User: The target is a DUF1697 domain-containing protein from Thermoplasmata.

Target sequence: MMKKGVAFLHAVGMFGHNNMTQKQLTEVFNQTNKDFNILGFDGNDNIVFEKRDDVHYATVGKIIEKTLEKKLKIRVAVTTRSMHTLKRIVSRYG

Starting minibinder sequence: MTLSEFIDNLKRMVRTGGIAEEILDSVEQFVSIQKDPKMKKRYKKVLKRLQKSAKNYSPMELVDEIEKEYKAIDKELNN

Folding the sequences together gives this model.
């Protein structure tokens, strides 16, 4: 069963990913591997994905980070969260 | 992903505003994907203890405790 997560992109330095567009993100992630799939984007700061149960969310984040550096030459720090955990926290404080 | 890389990820989560619940959920997922039963059992024992006492720790203190305990387990079992 695939599990959903969110990758948060954090700028590294002053000029990080501020001008990156959803179109660029879509083009960069045109083929996912069998471990995870990109499901969508929220602006240029958040990437929604699904992953296999035996792949850690942090592994997906690292792959996203490396792909953006390789294909777009953008340095970005990526952290990830389980969608389930985010929804639980948001509903509690919401 | 190496243990060291995982720990660095936890530290990044805290520095970008991650809370204790998020940290512990990330650790729980890390434990769940471990294939070596001995490693998994040892990691899970530490996680259960921290889950029960989470209110006594800041998020960074949780990460520091995880780092200390998991590196010790890794050294013991992978030497």
């Amino acid at each position: 069963m695939m599990k959903k997560g969110v990758a948060f992109l954090h700028a590294v330095g002053m000029f990080g990913h501020n001008n990156m567009t959803q179109k660029q993100l879509t083009e960069v992630f045109n083929q996912t591997n069998k471990d995870f799939n990109i499901l969508g984007f929220d602006g240029n700061d958040n990437i929604v994905f699904e992953k296999r149960d035996d792949v850690h969310y942090a592994t997906v984040g690292k792959i996203i980070e490396k792909t953006l550096e390789k294909k777009l030459k953008i340095r970005v720090a990526v952290t990830t969260r389980s969608m389930h955990t985010l929804k639980r926290i948001v509903s509690r404080y919401g | 992903m190496t243990l060291s890389e995982f720990i660095d990820n936890l530290k990044r989560m805290v520095r970008t505003g991650g809370i204790a619940e998020e940290i512990l959920d990330s650790v729980e997922q890390f434990v769940s994907i471990q294939k070596d039963p001995k490693m998994k059992k040892r990691y899970k024992k530490v996680l259960k203890r921290l889950q029960k006492s989470a209110k006594n720790y800041s998020p960074m203190e949780l990460v520091d405790e995880i780092e200390k305990e998991y590196k010790a387990i890794d050294k013991e079992l992978n030497n």

Expert: Every structure and every change in binding discussed here comes from computation, not measurement.

User: What does the binder mutation R12Y do?

Expert: Predicted binding is sharply reduced. In the binder's first helix, R12 forms a salt bridge with the target's E65, lies against A77 and T79, and hydrogen-bonds to the V78 backbone. With tyrosine, the binder cannot be placed reliably, perhaps because a rigid ring fits poorly where a flexible chain lay. The starting design remains the reference, the best so far, on which each trial builds.

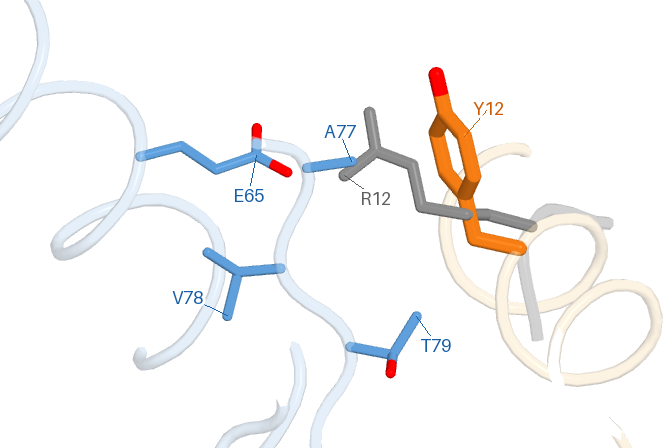
R12Y, with the old side chain in gray, the new one in orange, and target residues E65, A77, V78 and T79 in blue. Dashes in these pictures mark polar contacts in a single prediction; some don't hold up in repeat predictions, and the text doesn't count them.

User: How about E21A/E22V/S26F?

Expert: This variant comes out far behind in the prediction. In the binder's second helix, E21 pairs with the target's R88 and R92, E22 pairs with R81, and the S26 backbone hydrogen-bonds to H56. The variant's position on the target is uncertain. Removing acids that face arginines is a plausible cause, but no single mutation can be blamed.

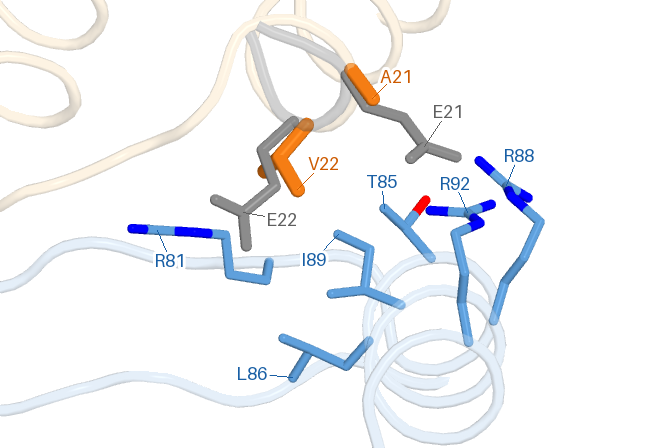
E21A and E22V, laid onto the earlier design's pose, near target R81, I89, R88 and R92.

User: And I33N?

Expert: It is predicted to weaken binding greatly. I33, further along the second helix, rests against D54 and H56 in a target loop. Asparagine yields no dependable model of the complex, which suggests that this spot needs a nonpolar side chain to cover the loop.

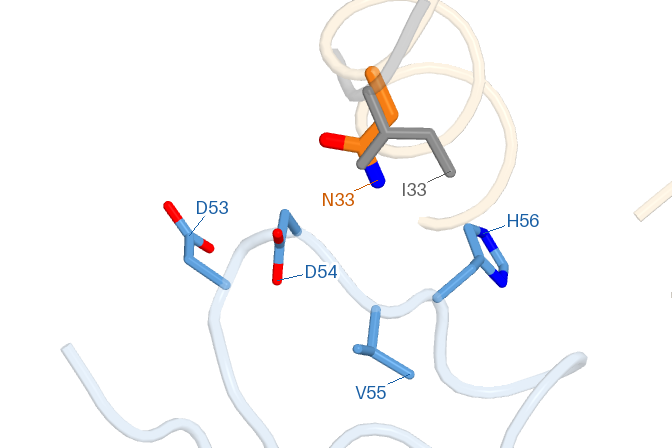
I33N beside the target loop from D53 to H56.

User: What happens with D25Q?

Expert: Predicted binding is reduced. From the second helix, D25 touches and hydrogen-bonds to the target's T85 and forms a salt bridge with R88. Glutamine is longer and neutral, so it cannot keep that charge pairing. This may be the cost, though the variant's placement is too uncertain to tell.

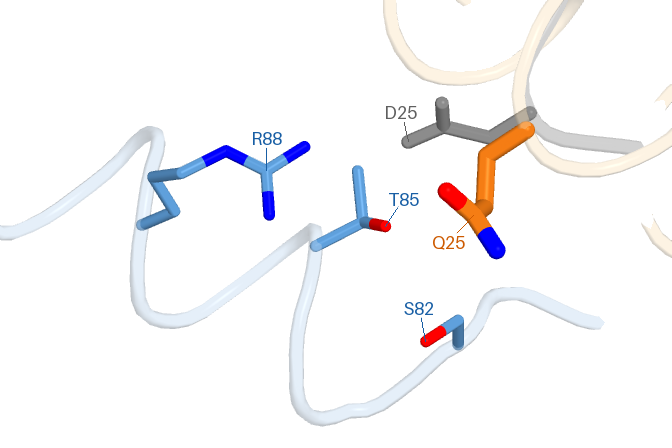
D25Q with target S82, T85 and R88.

User: Next is T16E.

Expert: It comes out behind in the prediction. T16, in the first helix, sits against the target's H10. Glutamate touches both H10 and T79 and hydrogen-bonds to them, so the contacts alone do not explain the loss. A larger side chain may simply be harder to accommodate here.

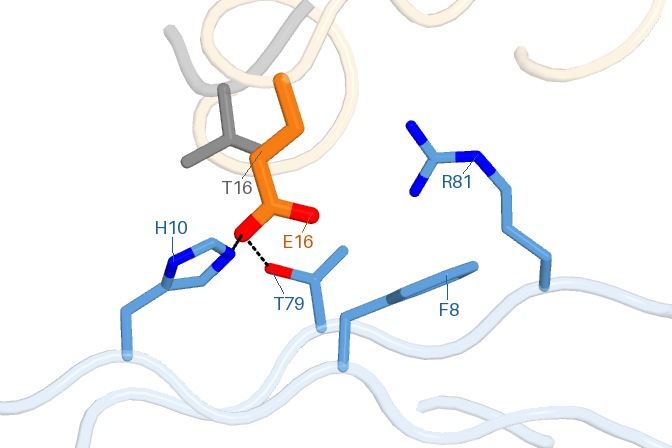
T16E among target F8, H10, T79 and R81.

User: What about R12M/G18N/Q29N?

Expert: Together they are predicted to weaken binding severely, and no trustworthy complex emerges. Methionine removes R12's charge, asparagine enlarges loop residue G18, which grazes the target's R81, and Q29 becomes shorter. Q29 normally lies on the target's H56 and Y57 and hydrogen-bonds to the D53 backbone. The effects cannot be separated.

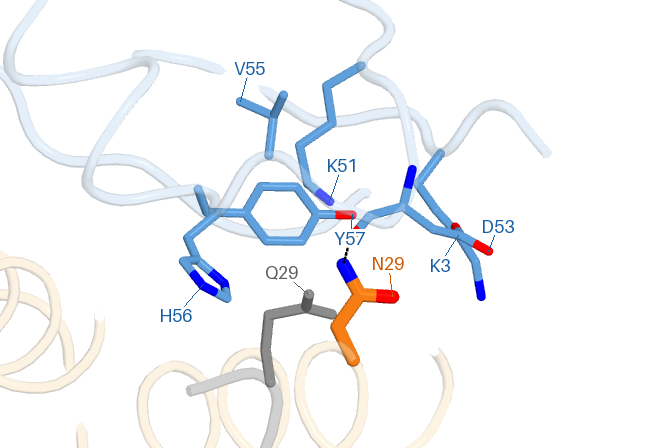
Q29N near target K51, D53, H56 and Y57.

User: How does F6L fare?

Expert: Predicted binding drops. F6, in the first helix, leans on the target's H56, whereas leucine only brushes it. The binder's M1 also loses contact with the target's A58, and D25 loses its salt bridge to R88, so the cost may lie away from the mutated site.

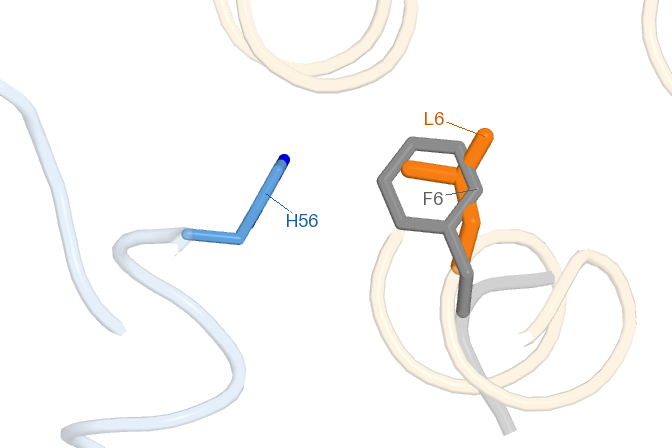
F6L next to target H56.

User: And F6E?

Expert: This one comes out ahead in the prediction and becomes the reference. Glutamate makes only glancing contact with the target's H56, and the binder's M1 again leaves A58, so the contacts offer no clear reason. A long polar side chain may suit a position beside histidine, but that is conjecture.

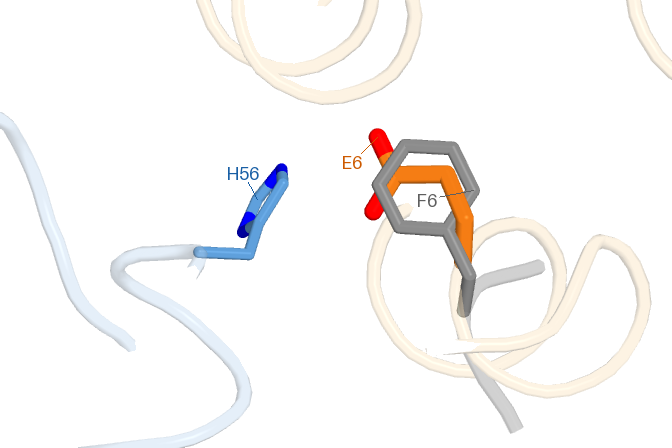
F6E next to target H56.

User: What does R12A do?

Expert: Predicted binding is essentially unchanged, so the reference keeps R12. Alanine gives up the arginine's contacts with the target's E65, A77 and V78 and just skims T79. Meanwhile, the binder's E6 gains a hydrogen bond to H56 and Q29 gains one to K51, which may compensate. The salt bridge appears dispensable, so tyrosine's problem is more likely bulk, although that trial used an earlier reference.

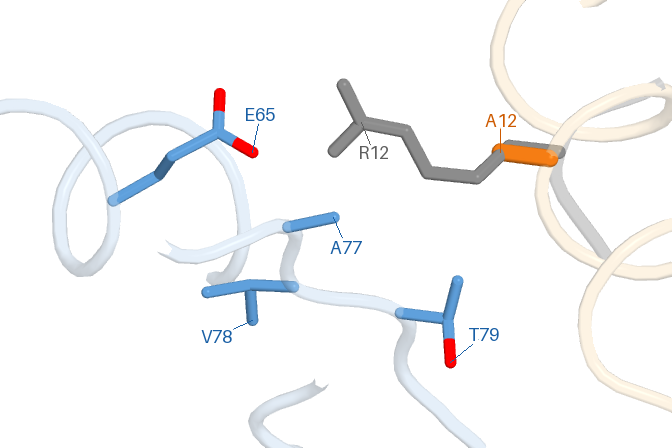
R12A with target E65, A77, V78 and T79.

User: What about S26D/Q29E/E65K, all on the binder?

Expert: Predicted binding is improved, and all three enter the reference. E29 keeps glutamine's contacts with the target's H56 and Y57 and adds salt bridges to K3 and K51. D26 retains the backbone hydrogen bond to H56. The binder's position 65, in its fourth helix, makes no lasting target contact before or after. Placing an acid beside lysines is an appealing explanation, but the credit belongs to the set.

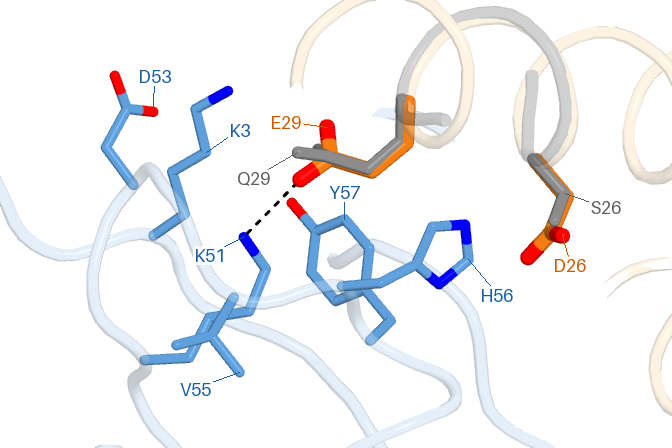
S26D and Q29E near target K3, K51, H56 and Y57.

User: Then E6T?

Expert: It falls far behind in the prediction. E6 lightly touches the target's H56, while the shorter threonine has no persistent target contact. So small a change hardly accounts for so large a loss. Threonine's branching also suits helices less well, which might contribute.

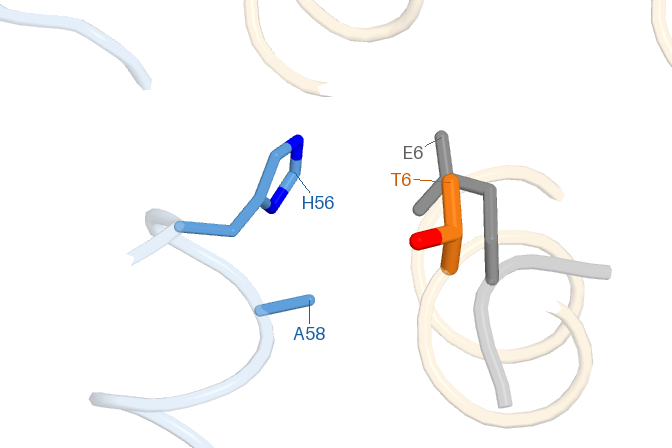
E6T with target H56 and A58.

User: How does E22D compare with the reference?

Expert: It is predicted to weaken binding. Aspartate keeps the contact and salt bridge with the target's R81 but no longer reaches I89. The binder's E21 gains contact with R88, without making up the difference. Glutamate's extra carbon seems useful for touching the nonpolar I89 while its charge meets the arginine.

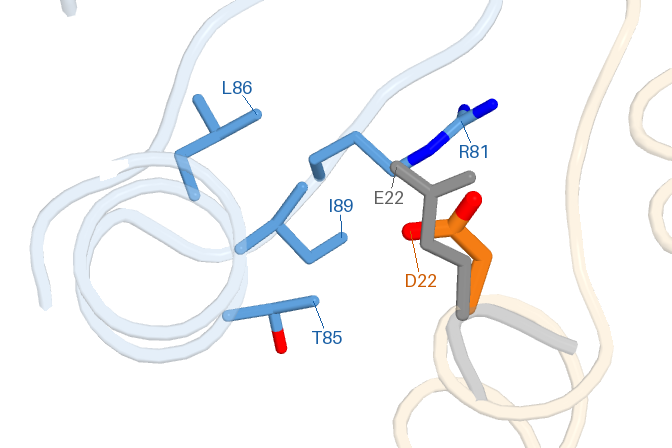
E22D among target R81, T85, L86 and I89.

User: And D26E?

Expert: Predicted binding is greatly reduced. The backbone hydrogen bond to the target's H56 survives, and the binder's E6 gains a bond to that histidine, but E29 loses its salt bridge to K3. Since the charge is the same, the longer side chain may be disturbing how the second helix sits.

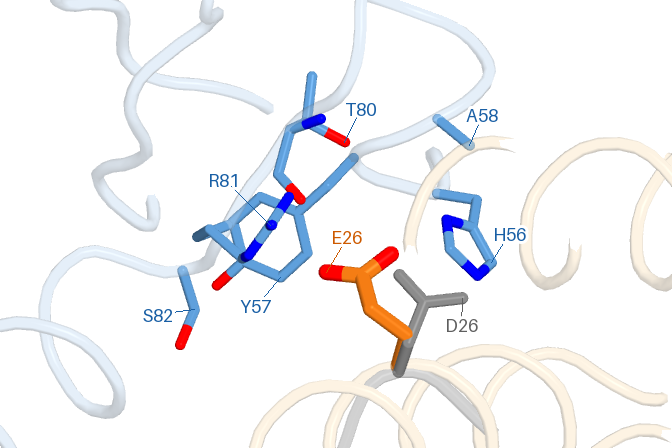
D26E near target H56, Y57, A58 and R81.

User: What is the result for E6D?

Expert: It trails the reference by a wide margin in the prediction. Aspartate brushes the target's H56 and A58. Elsewhere, the binder's E5 hydrogen-bonds to T59 and touches K62, and N9 bonds to the T80 backbone. These gains leave the loss unexplained. Negative charge alone is evidently not enough at position 6, and glutamate's length or helix preference may matter.

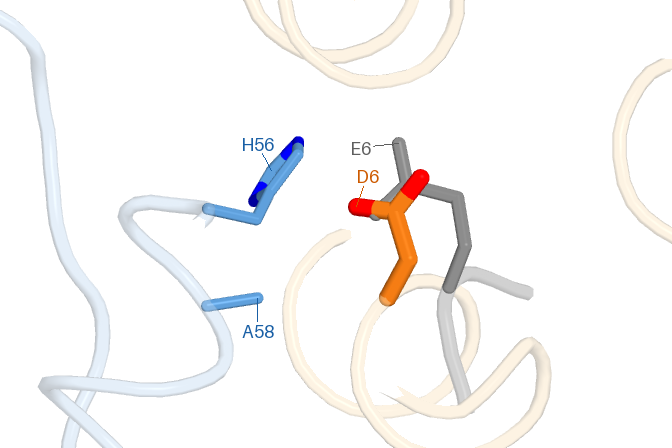
E6D with target H56 and A58.

User: What about N9H?

Expert: It is predicted to strengthen binding and joins the reference. N9, in the first helix, rests on the target's A58. Histidine keeps that contact, extends to T79 and T80, and hydrogen-bonds to both the backbone and side chain of T80. A ring with polar nitrogens seems well suited to this threonine-bearing strand. The binder's E6 and the F30 backbone also gain hydrogen bonds to H56, and E21 gains contact with R88.

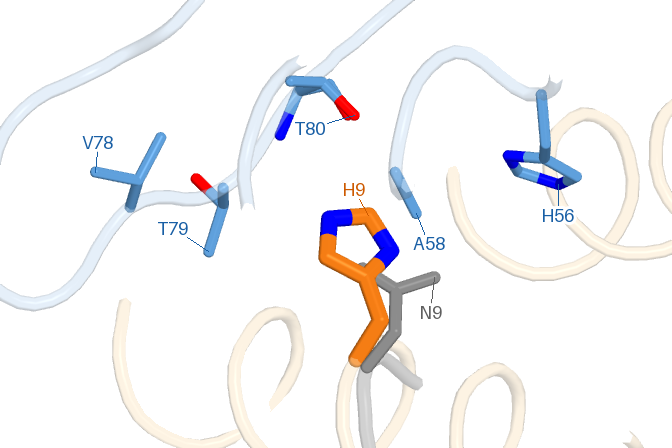
N9H with target A58, V78, T79 and T80.

User: How does R12W/M13D/D25Q do?

Expert: Predicted binding falls steeply, and the binder's placement becomes unreliable. Tryptophan puts a large ring at position 12, aspartate puts a charge where M13 lies against the target's T79 and R81, and glutamine removes the acid paired with R88. D25Q is unfavorable alone on an earlier reference, but each mutation's share here is unknown.

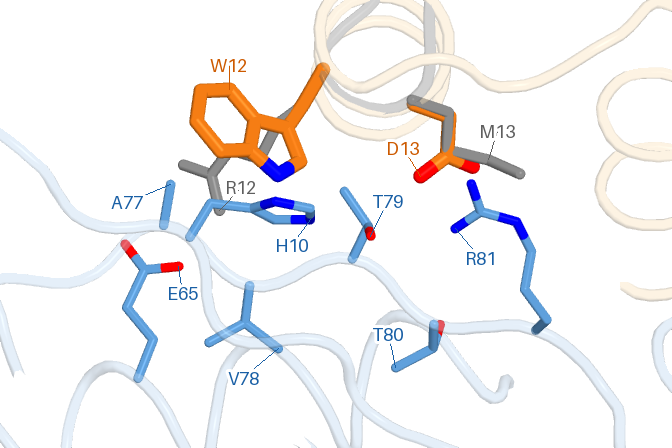
R12W and M13D, laid onto the earlier design's pose, near target H10, E65, T79 and R81.

User: And T16L?

Expert: It comes out well behind in the prediction, a large loss. Leucine touches the target's H10 just as threonine does, but the binder's H9 loses contact with T79. With both glutamate and leucine unfavorable, the site may prefer a compact side chain.

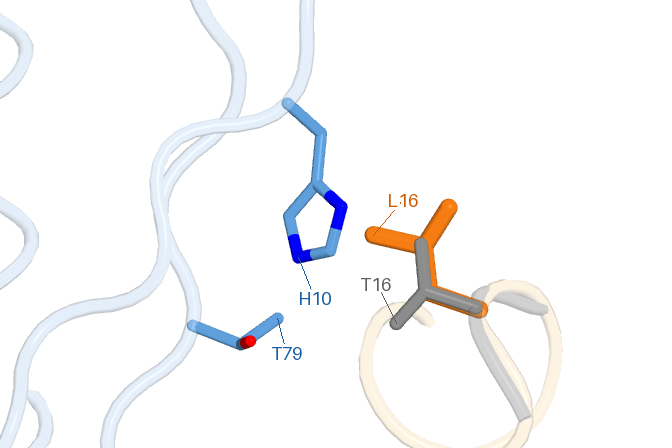
T16L with target H10 and T79.

User: What does E21H do?

Expert: Predicted binding is reduced. Histidine touches and hydrogen-bonds to the target's R88, but glutamate's salt bridges to R88 and R92 disappear. The binder's F30 gains contact with H56, while H9 loses T79. A mostly neutral ring is probably a poor substitute for an acid facing these arginines.

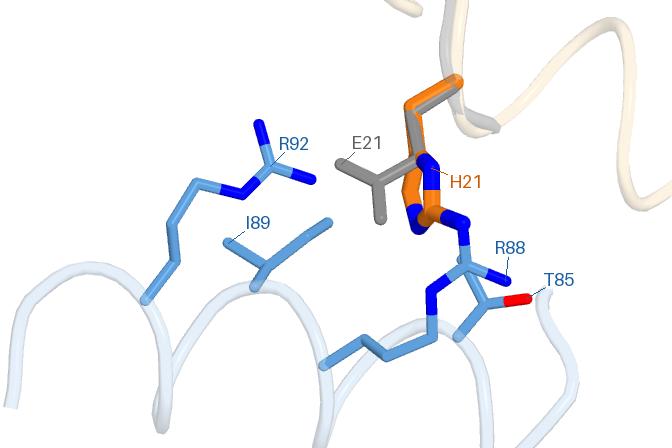
E21H among target T85, R88, I89 and R92.

User: Which design is best overall?

Expert: The reference carrying F6E/N9H/S26D/Q29E/E65K. Its predicted binding is much improved over the start, and its interface is modelled with confidence.

Final sequence: MTLSEEIDHLKRMVRTGGIAEEILDDVEEFVSIQKDPKMKKRYKKVLKRLQKSAKNYSPMELVDKIEKEYKAIDKELNN

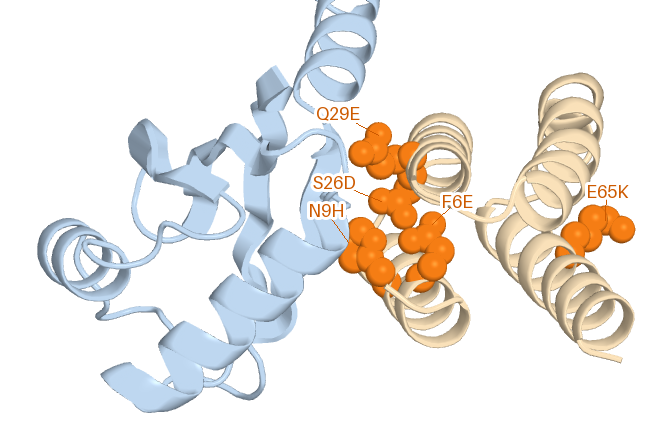
The whole final complex, with the target in pale blue, the binder in pale orange, and side chains that differ from the start as orange spheres.

User: So what does this target want from a binder?

Expert: The predictions favor an acidic second helix facing the target's basic residues: binder E21 toward R88 and R92, E22 toward R81 and I89, and D25 toward T85 and R88. E29 toward K51 and D26 beside H56 fit this pattern, though they are favored only as part of a combined change. Nonpolar I33 covers the target's D54 and H56.

On the binder's first helix, the predictions favor glutamate at 6 beside the target's H56, histidine at 9 against T79 and T80, and compact threonine at 16 against H10. Position 12 accepts arginine or alanine, while M13 lies on T79 and R81 but is never tested alone.

They disfavor tyrosine at 12, larger side chains at 16, asparagine at 33, and loss of the acid at 21 or 25. Length matters as well as charge: glutamate is preferred over aspartate at 6 and 22, and aspartate over glutamate at 26.